Side-chain changes in a nanobody modelled against ribonuclease VapC

The site examined on ribonuclease VapC, from a Spirochaetota bacterium, is a largely helical surface where charged and hydrophobic side chains lie close together. A binder must cover the nonpolar parts while compensating for the water it strips from the polar ones. Here the binder is a 125-residue nanobody with three binding loops, CDR1 to CDR3. All structures, and all gains, losses and unchanged results, are computed rather than measured.

Target sequence: MAMKRGDIVFLDTNILLAATDAGRSVHHVAVGVFQDLPGEGVHLAVSGQVLREYLVVATRPVKNNGLGLALRDAIENIIEFRSRTIFLEENLDTSEGLVDLLSQTGTRGKRIHDMNIAATMISHRIRILMTFNPGDFTGIPVIEVRVPGGD

Starting nanobody: QVQLVESGGGSVQAGGSLRLSCAASGKTSDIVSMGWFRQAPGKEREGVAALRRRSGSTYYADSVKGRFTVSLDNAKNTVYLQMNSLKPEDTALYYCAAVDWPPRNPLGPSRYDYWGQGTQVTVSA

Predicted structure:
């Protein structure tokens, strides 16, 4: 599943988490997303939602399944992520697209956050999502889901 | 790749000052953090001071806070360590290090991939 020069790939929050958590088995694969793909002409994208979700988990204590980072260091990581990515704003089209997507899928509860990522992508005409949890995005035909280091 | 060359080490009496320099060359645009580390005889290498290149944020070991200052000249790709009020316990081989990915702990030596050869600092009583 080769990326092409000029492709824009939206990064799910778990990519950012794995890239800054050396204890994860997929850590080096996630770092490779940031370090290798831009050299191949691939552009990386995130949204305010992804960066906010990163901050929540990165600063959560390890005992509560977070990264246990001091706030200062989590913010430094956000600075590095923003320098390496295109920032996609949520706008009215995103909000309207979310409602349409929820009506079509019947998604409820916490899974609505995943649908909002998809709605953000759709409103910016971004088709490729990179995530370690592809099952979270099944049933969204306009989104092509890619797993780093996999097929 | 990144090459690091330290300079500015030497001998000084307690209370004195030294300024270390570390010139970086190669793919320096990829560097996200640089730091100074030291190793005294019989001890493990420890972080002294570090900075985040993009934000300019600085980090210091408790033992050197208020006495040492780390800084970066981006135009020269050179990181400096100004060491004031030196003490005999500051005697060590000082290394410059760099990494091209954000370290979880900027003072943690295991997070750094590129290392200089070291410059000796000796502080006599």
């Amino acid at each position: 599943m080769a990326m092409k020069r000029g492709d824009i790939v939206f990064l799910d929050t778990n990519i950012l988490l794995a890239a800054t958590d050396a204890g994860r088995s997929v850590h080096h694969v996630a770092v490779g997303v940031f370090q290798d793909l831009p050299g191949e002409g691939v552009h990386l994208a995130v949204s305010g939602q992804v960066l906010r979700e990163y901050l929540v988990v990165a600063t959560r204590p390890v005992k509560n399944n977070g990264l246990g980072l001091a706030l200062r260091d989590a913010i430094e990581n956000i600075i590095e992520f923003r320098s390496r990515t295109i920032f996609l704003e949520e706008n009215l089209d995103t909000s309207e697209g979310l409602v349409d997507l929820l009506s079509q899928t019947g998604t409820r509860g916490k899974r609505i956050h995943d649908m909002n990522i998809a709605a953000t992508m759709i409103s910016h005409r971004i088709r490729i999502l990179m995530t370690f949890n592809p099952g979270d995005f099944t049933g969204i035909p306009v989104i092509e889901v890619r797993v780093p280091g996999g097929d | 790749q990144v090459q690091l060359v330290e300079s500015g080490g030497g001998s000084v009496q307690a209370g004195g000052s030294l300024r270390l320099s570390c010139a970086a060359s190669g793919k320096t645009s990829d560097i996200v953090s640089m730091g100074w580390f030291r190793q005294a005889p019989g001890k493990e290498r420890e972080g002294v001071a570090a900075l985040r290149r993009r934000s300019g944020s600085t980090y210091y070991a408790d033992s050197v806070k208020g006495r040492f200052t780390v800084s970066l000249d981006n135009a020269k790709n050179t990181v400096y360590l100004q060491m004031n009020s030196l003490k005999p316990e500051d005697t060590a081989l000082y290394y410059c290090a760099a990494v091209d990915w954000p370290p979880r702990n900027p003072l943690g030596p295991s997070r750094y991939d590129y290392w200089g050869q070291g410059t000796q600092v000796t502080v006599s009583a």

Numbering runs sequentially along each chain and follows no antibody scheme. Each mutant is built from and compared with the working design, the best one up to that point. All changes are in the nanobody.

The first mutant, V32I, enlarges Val32 in CDR1, whose contacts are unknown because the starting nanobody has no reliable placement on the target. The change is predicted to diminish binding. The mutant cannot be placed reliably either, so no structural explanation is available, and valine stays.

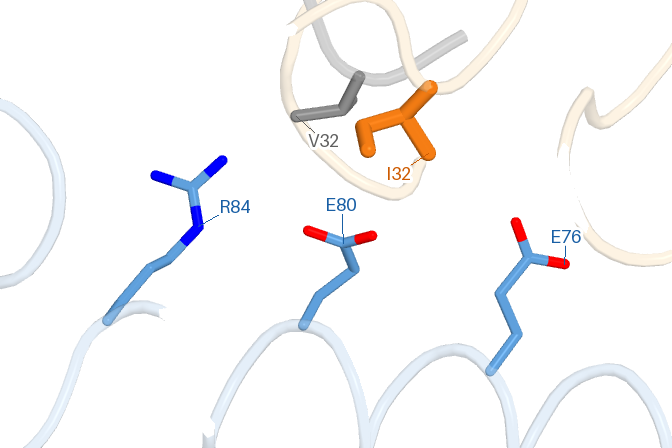
V32I near target Glu76, Glu80 and Arg84, with the old side chain gray, the new one orange and target residues blue. Throughout, dashed lines are the polar contacts of just the one model drawn; the text counts only contacts that most of the models share.

P106T replaces Pro106 in CDR3, again with no dependable contacts to start from. Predicted binding receives a large boost. The complex now has a defined pose, with Thr106 hydrogen bonding to target Asp73. Threonine supplies a donor that proline lacks, and removing the ring may also let the loop settle differently. This mutant becomes the working design.

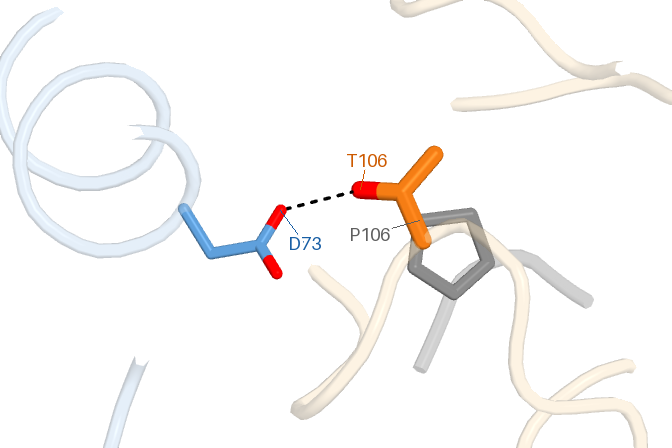
P106T with target Asp73.

R52F alters Arg52 in CDR2, which forms a salt bridge with target Asp73, lies against Glu76 and hydrogen bonds to Asn77. This is predicted to diminish binding sharply, and the model no longer finds a trustworthy pose. A neutral ring probably cannot stand in for a positive hydrogen-bond donor on this acidic stretch. Arginine is retained.

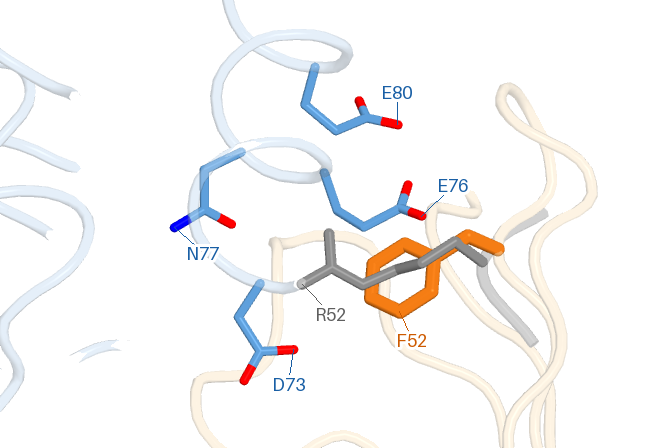
R52F with target Asp73, Glu76, Asn77 and Glu80.

S57H/Y59Q/W101N/R104F spans two loops. In CDR2, Ser57 hydrogen bonds to target Glu76, while Tyr59 rests against target Arg72 and Asp73 and hydrogen bonds to the latter. In CDR3, Trp101 covers target Ala19, Val31, Phe34, Gln35 and Arg84 and hydrogen bonds to the Ala19 backbone. Arg104 meets target Leu69 and hydrogen bonds to the Leu67 backbone. Together the changes are predicted to diminish binding greatly, and the pose becomes uncertain. No single change can be blamed, and none is kept.

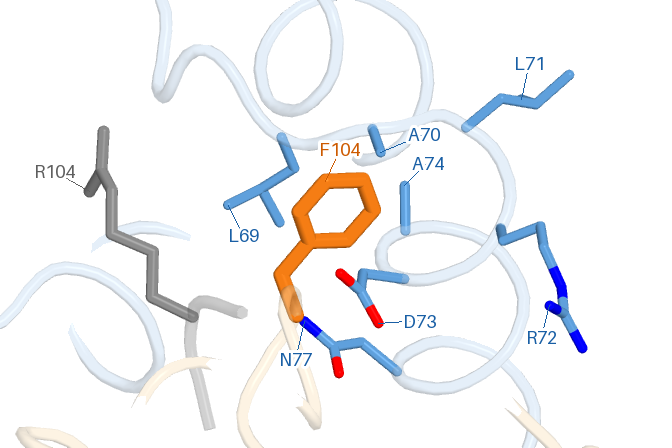
R104F, with the mutant laid onto the earlier design's pose, near target Leu69, Arg72, Asp73 and Asn77.

P102Y puts an aromatic ring in place of CDR3 Pro102, which contacts target Glu80. Binding is predicted to diminish. Tyr102 nonetheless reaches target Ala19, Phe34, Asn77, Glu80, Phe81 and Arg84, with hydrogen bonds to Thr20, Asn77 and Arg84, and nanobody Asp30 and Asp100 also gain contacts. However, nanobody Arg54 loses its salt bridge to target Glu80, and Trp101 loses its bond to target Ala19 and its contact with Phe34. The ring appears to displace interactions worth more than those it adds, and proline stays.

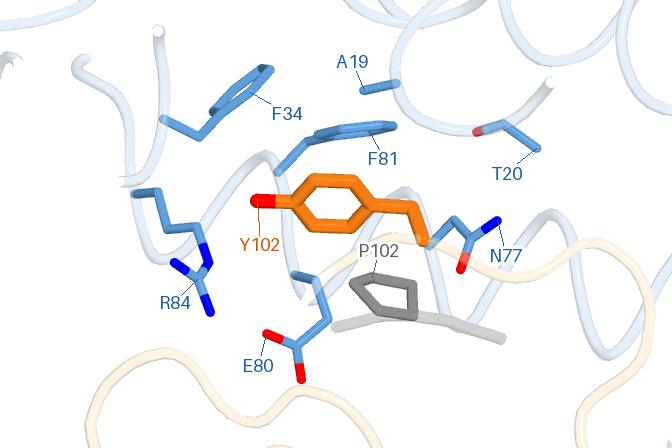
P102Y with target Ala19, Thr20, Phe34, Asn77, Glu80, Phe81 and Arg84.

T58M changes CDR2 Thr58, which has a backbone hydrogen bond with target Arg72. Predicted binding is essentially unchanged. Met58 keeps the same bond, suggesting that the side chain matters little here. The change is not adopted.

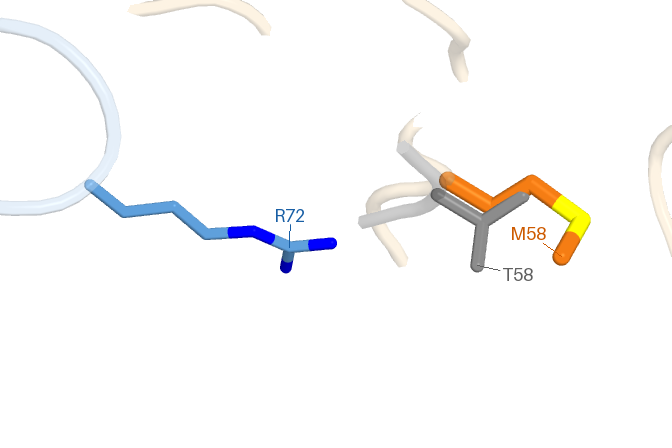
T58M with target Arg72.

P103L replaces CDR3 Pro103, which only grazes target Asn77. The model predicts about the same binding. Leu103 makes a backbone hydrogen bond with that asparagine, the nanobody's Pro102 now touches it too, and its Arg54 is no longer close to the like charge of target Arg84. These apparent gains bring no clear benefit, and the working design stands.

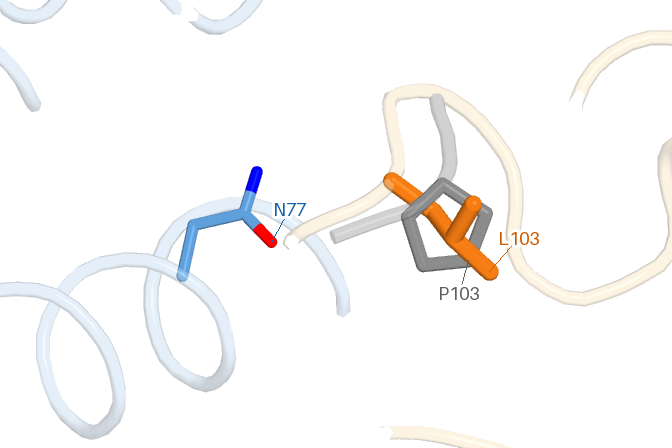
P103L with target Asn77.

R111W substitutes CDR3 Arg111, which makes marginal contact with target Ala22. The effect on predicted binding is neutral. Trp111 settles against the alanine, and nanobody Arg54 again loses its proximity to target Arg84. The added packing is probably too peripheral to matter, and the change is set aside.

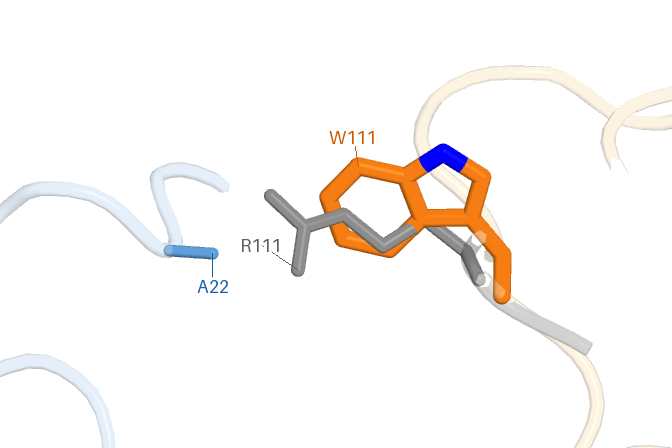
R111W with target Ala22.

R54S shortens CDR2 Arg54. The arginine lies along target Ile79 and Ser83, hydrogen bonds to Ser83 and forms a salt bridge with Glu80, though it sits near the positive Arg84. The change is predicted to diminish binding. Ser54 makes only a hydrogen bond to target Glu80, while nanobody Ser55 picks up contact with target Ile79. The arginine's reach and charge pairing seem to outweigh any repulsion, so it is retained.

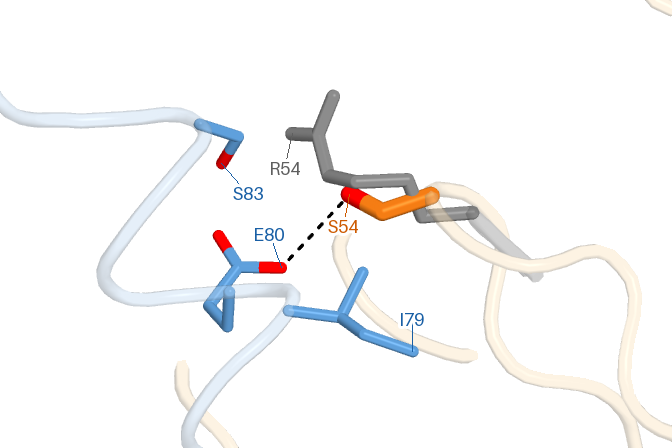
R54S with target Ile79, Glu80 and Ser83.

S55G removes the side chain of CDR2 Ser55, which hydrogen bonds to target Glu76. The prediction is a boost in binding. Gly55 engages that glutamate through a backbone hydrogen bond, and nanobody Ser57 gains another to it while packing against target Arg72 and Glu76. The close approach of nanobody Arg54 to target Arg84 also disappears. Glycine's small size and flexibility may let the loop fit the helix more closely. S55G joins the working design.

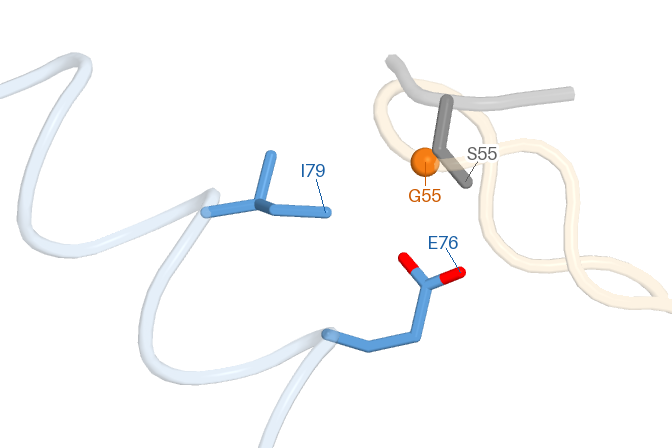
S55G with target Glu76 and Ile79.

W101F trims CDR3 Trp101, which hydrogen bonds to the backbone of target Ala19 and contacts Ala19, Val31, Phe34, Gln35 and Arg84. Binding is predicted to diminish steeply. Phe101 touches the same residues, and nanobody Asp100 gains a backbone hydrogen bond with target Arg84, but the bond to Ala19 is gone. The indole NH, perhaps together with the larger ring surface, appears to be what phenylalanine cannot replace. Tryptophan stays.

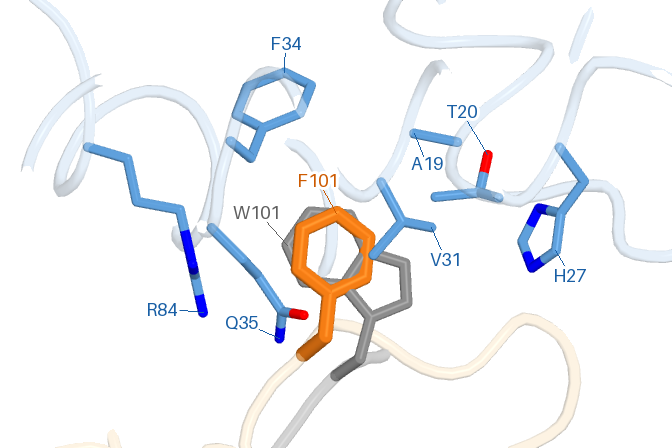
W101F with target Ala19, Val31, Phe34, Gln35 and Arg84.

T58M/P102L/P103L/R111Q combines a CDR2 change with three in CDR3. Beforehand, Thr58 has its backbone bond with target Arg72, Pro102 contacts target Glu80, Pro103 has no persistent contact, and Arg111 brushes target Ala22. The combination is predicted to boost binding. Met58 preserves the backbone bond, Leu102 fits against target Asn77, Glu80 and Phe81, Leu103 makes a backbone hydrogen bond with Asn77, and Gln111 has no lasting contact. Nanobody Trp101 loses its packing with target Ala19 but keeps the hydrogen bond, and Arg54 is again near target Arg84.

Leucine at 102 may fill space without the disruption seen with tyrosine. T58M and P103L were each neutral on an earlier design, but P102L and R111Q are not tested separately, so the credit belongs to the set. All four enter the working design.

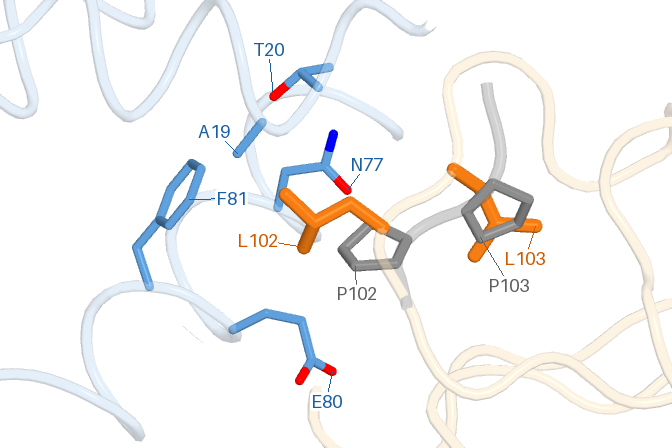
P102L and P103L with target Ala19, Thr20, Asn77, Glu80 and Phe81.

R52Y/Y59K/W101L/L103W alters both loops again. Arg52 engages target Asp73, Glu76 and Asn77, and Tyr59 contacts target Arg72 and Asp73. Trp101 bonds to the target's Ala19 backbone and covers Val31, Phe34, Gln35 and Arg84, while Leu103 has its backbone bond with target Asn77. Predicted binding diminishes severely, and no credible pose remains. This agrees with the single changes at 52 and 101, although the contributions cannot be separated. The set is discarded.

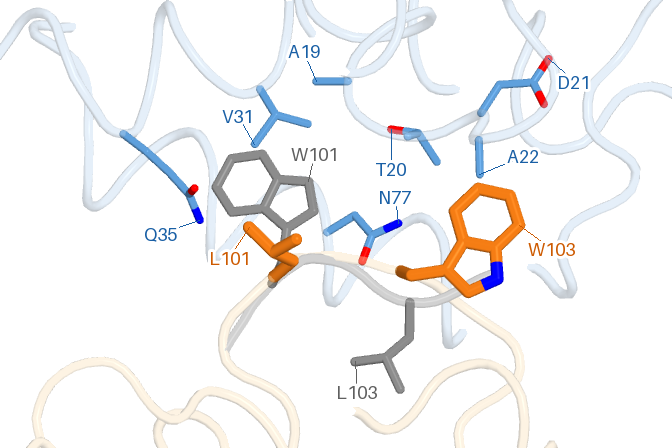
W101L and L103W, with the mutant laid onto the earlier design's pose, near target Ala19, Val31, Gln35 and Asn77.

R104D reverses the charge of CDR3 Arg104, which now forms a salt bridge with target Asp21 as well as bonding to the Leu67 backbone and touching Leu69. The reversal is predicted to diminish binding. Asp104 keeps only the Leu69 contact. Nanobody Leu102 gains contact with target Thr20, while Trp101 loses it with target Arg84. A short carboxylate is probably a poor partner for both another acid and a backbone carbonyl, and arginine is kept.

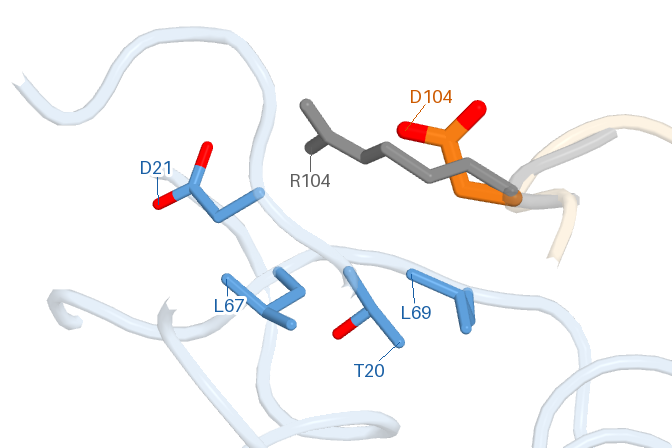
R104D with target Thr20, Asp21, Leu67 and Leu69.

R54Y replaces CDR2 Arg54, which lies across target Ile79, Glu80 and Ser83, with a salt bridge to Glu80, a hydrogen bond to Ser83 and Arg84 nearby. The model predicts greatly diminished binding. Tyr54 merely leans against target Glu80, and nanobody Gly55 loses its backbone bond with target Glu76. Like serine, tyrosine lacks the positive charge, and its rigid ring may also unsettle the loop. The change is rejected.

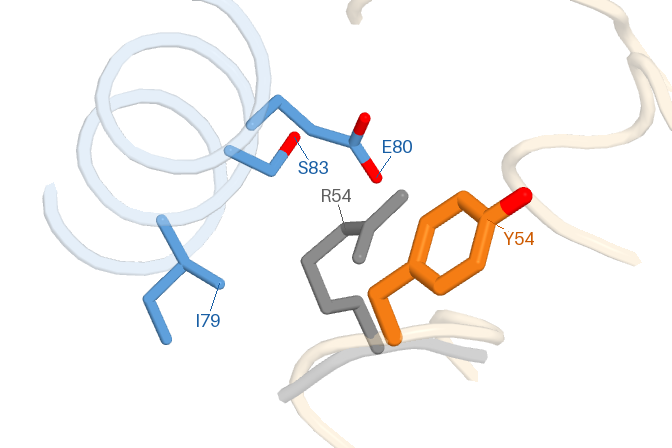
R54Y with target Ile79, Glu80 and Ser83.

The best design overall carries S55G/T58M/P102L/P103L/P106T/R111Q. Its interface is modelled with confidence, and it is predicted to bind far better than the starting nanobody.

Final nanobody: QVQLVESGGGSVQAGGSLRLSCAASGKTSDIVSMGWFRQAPGKEREGVAALRRRGGSMYYADSVKGRFTVSLDNAKNTVYLQMNSLKPEDTALYYCAAVDWLLRNTLGPSQYDYWGQGTQVTVSA

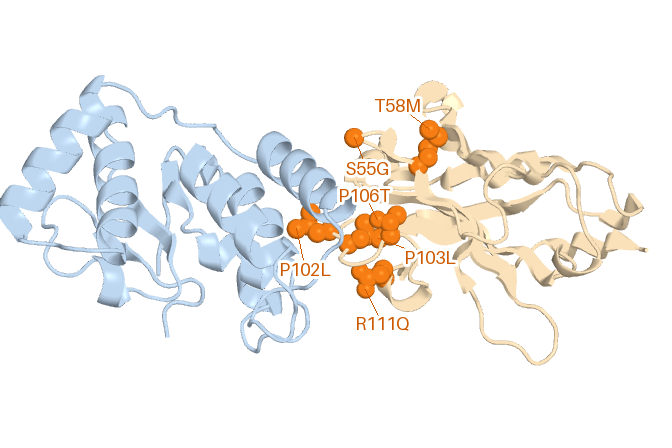
The final complex, with the target pale blue, the nanobody pale orange and side chains that differ from the start as orange spheres.

The predictions favor a binder that meets this target's acids with long, positive side chains: Arg52 for target Asp73, Arg54 for target Glu80 and Arg104 for target Asp21. They also favor threonine at 106, donating a hydrogen bond to target Asp73, and glycine at 55, beside target Glu76. At 101 they favor tryptophan, which both covers the patch around target Val31 and Phe34 and bonds to the Ala19 backbone. Nanobody Ser57 and Tyr59 contribute further hydrogen bonds but are not tested alone, and leucines at 102 and 103 are favored only as part of a set. Positions 58 and 111 appear tolerant. The changes to avoid are those that remove or reverse the charge at 52, 54 or 104, take away the indole at 101, or crowd position 102 with a ring that gains contacts at its neighbors' expense.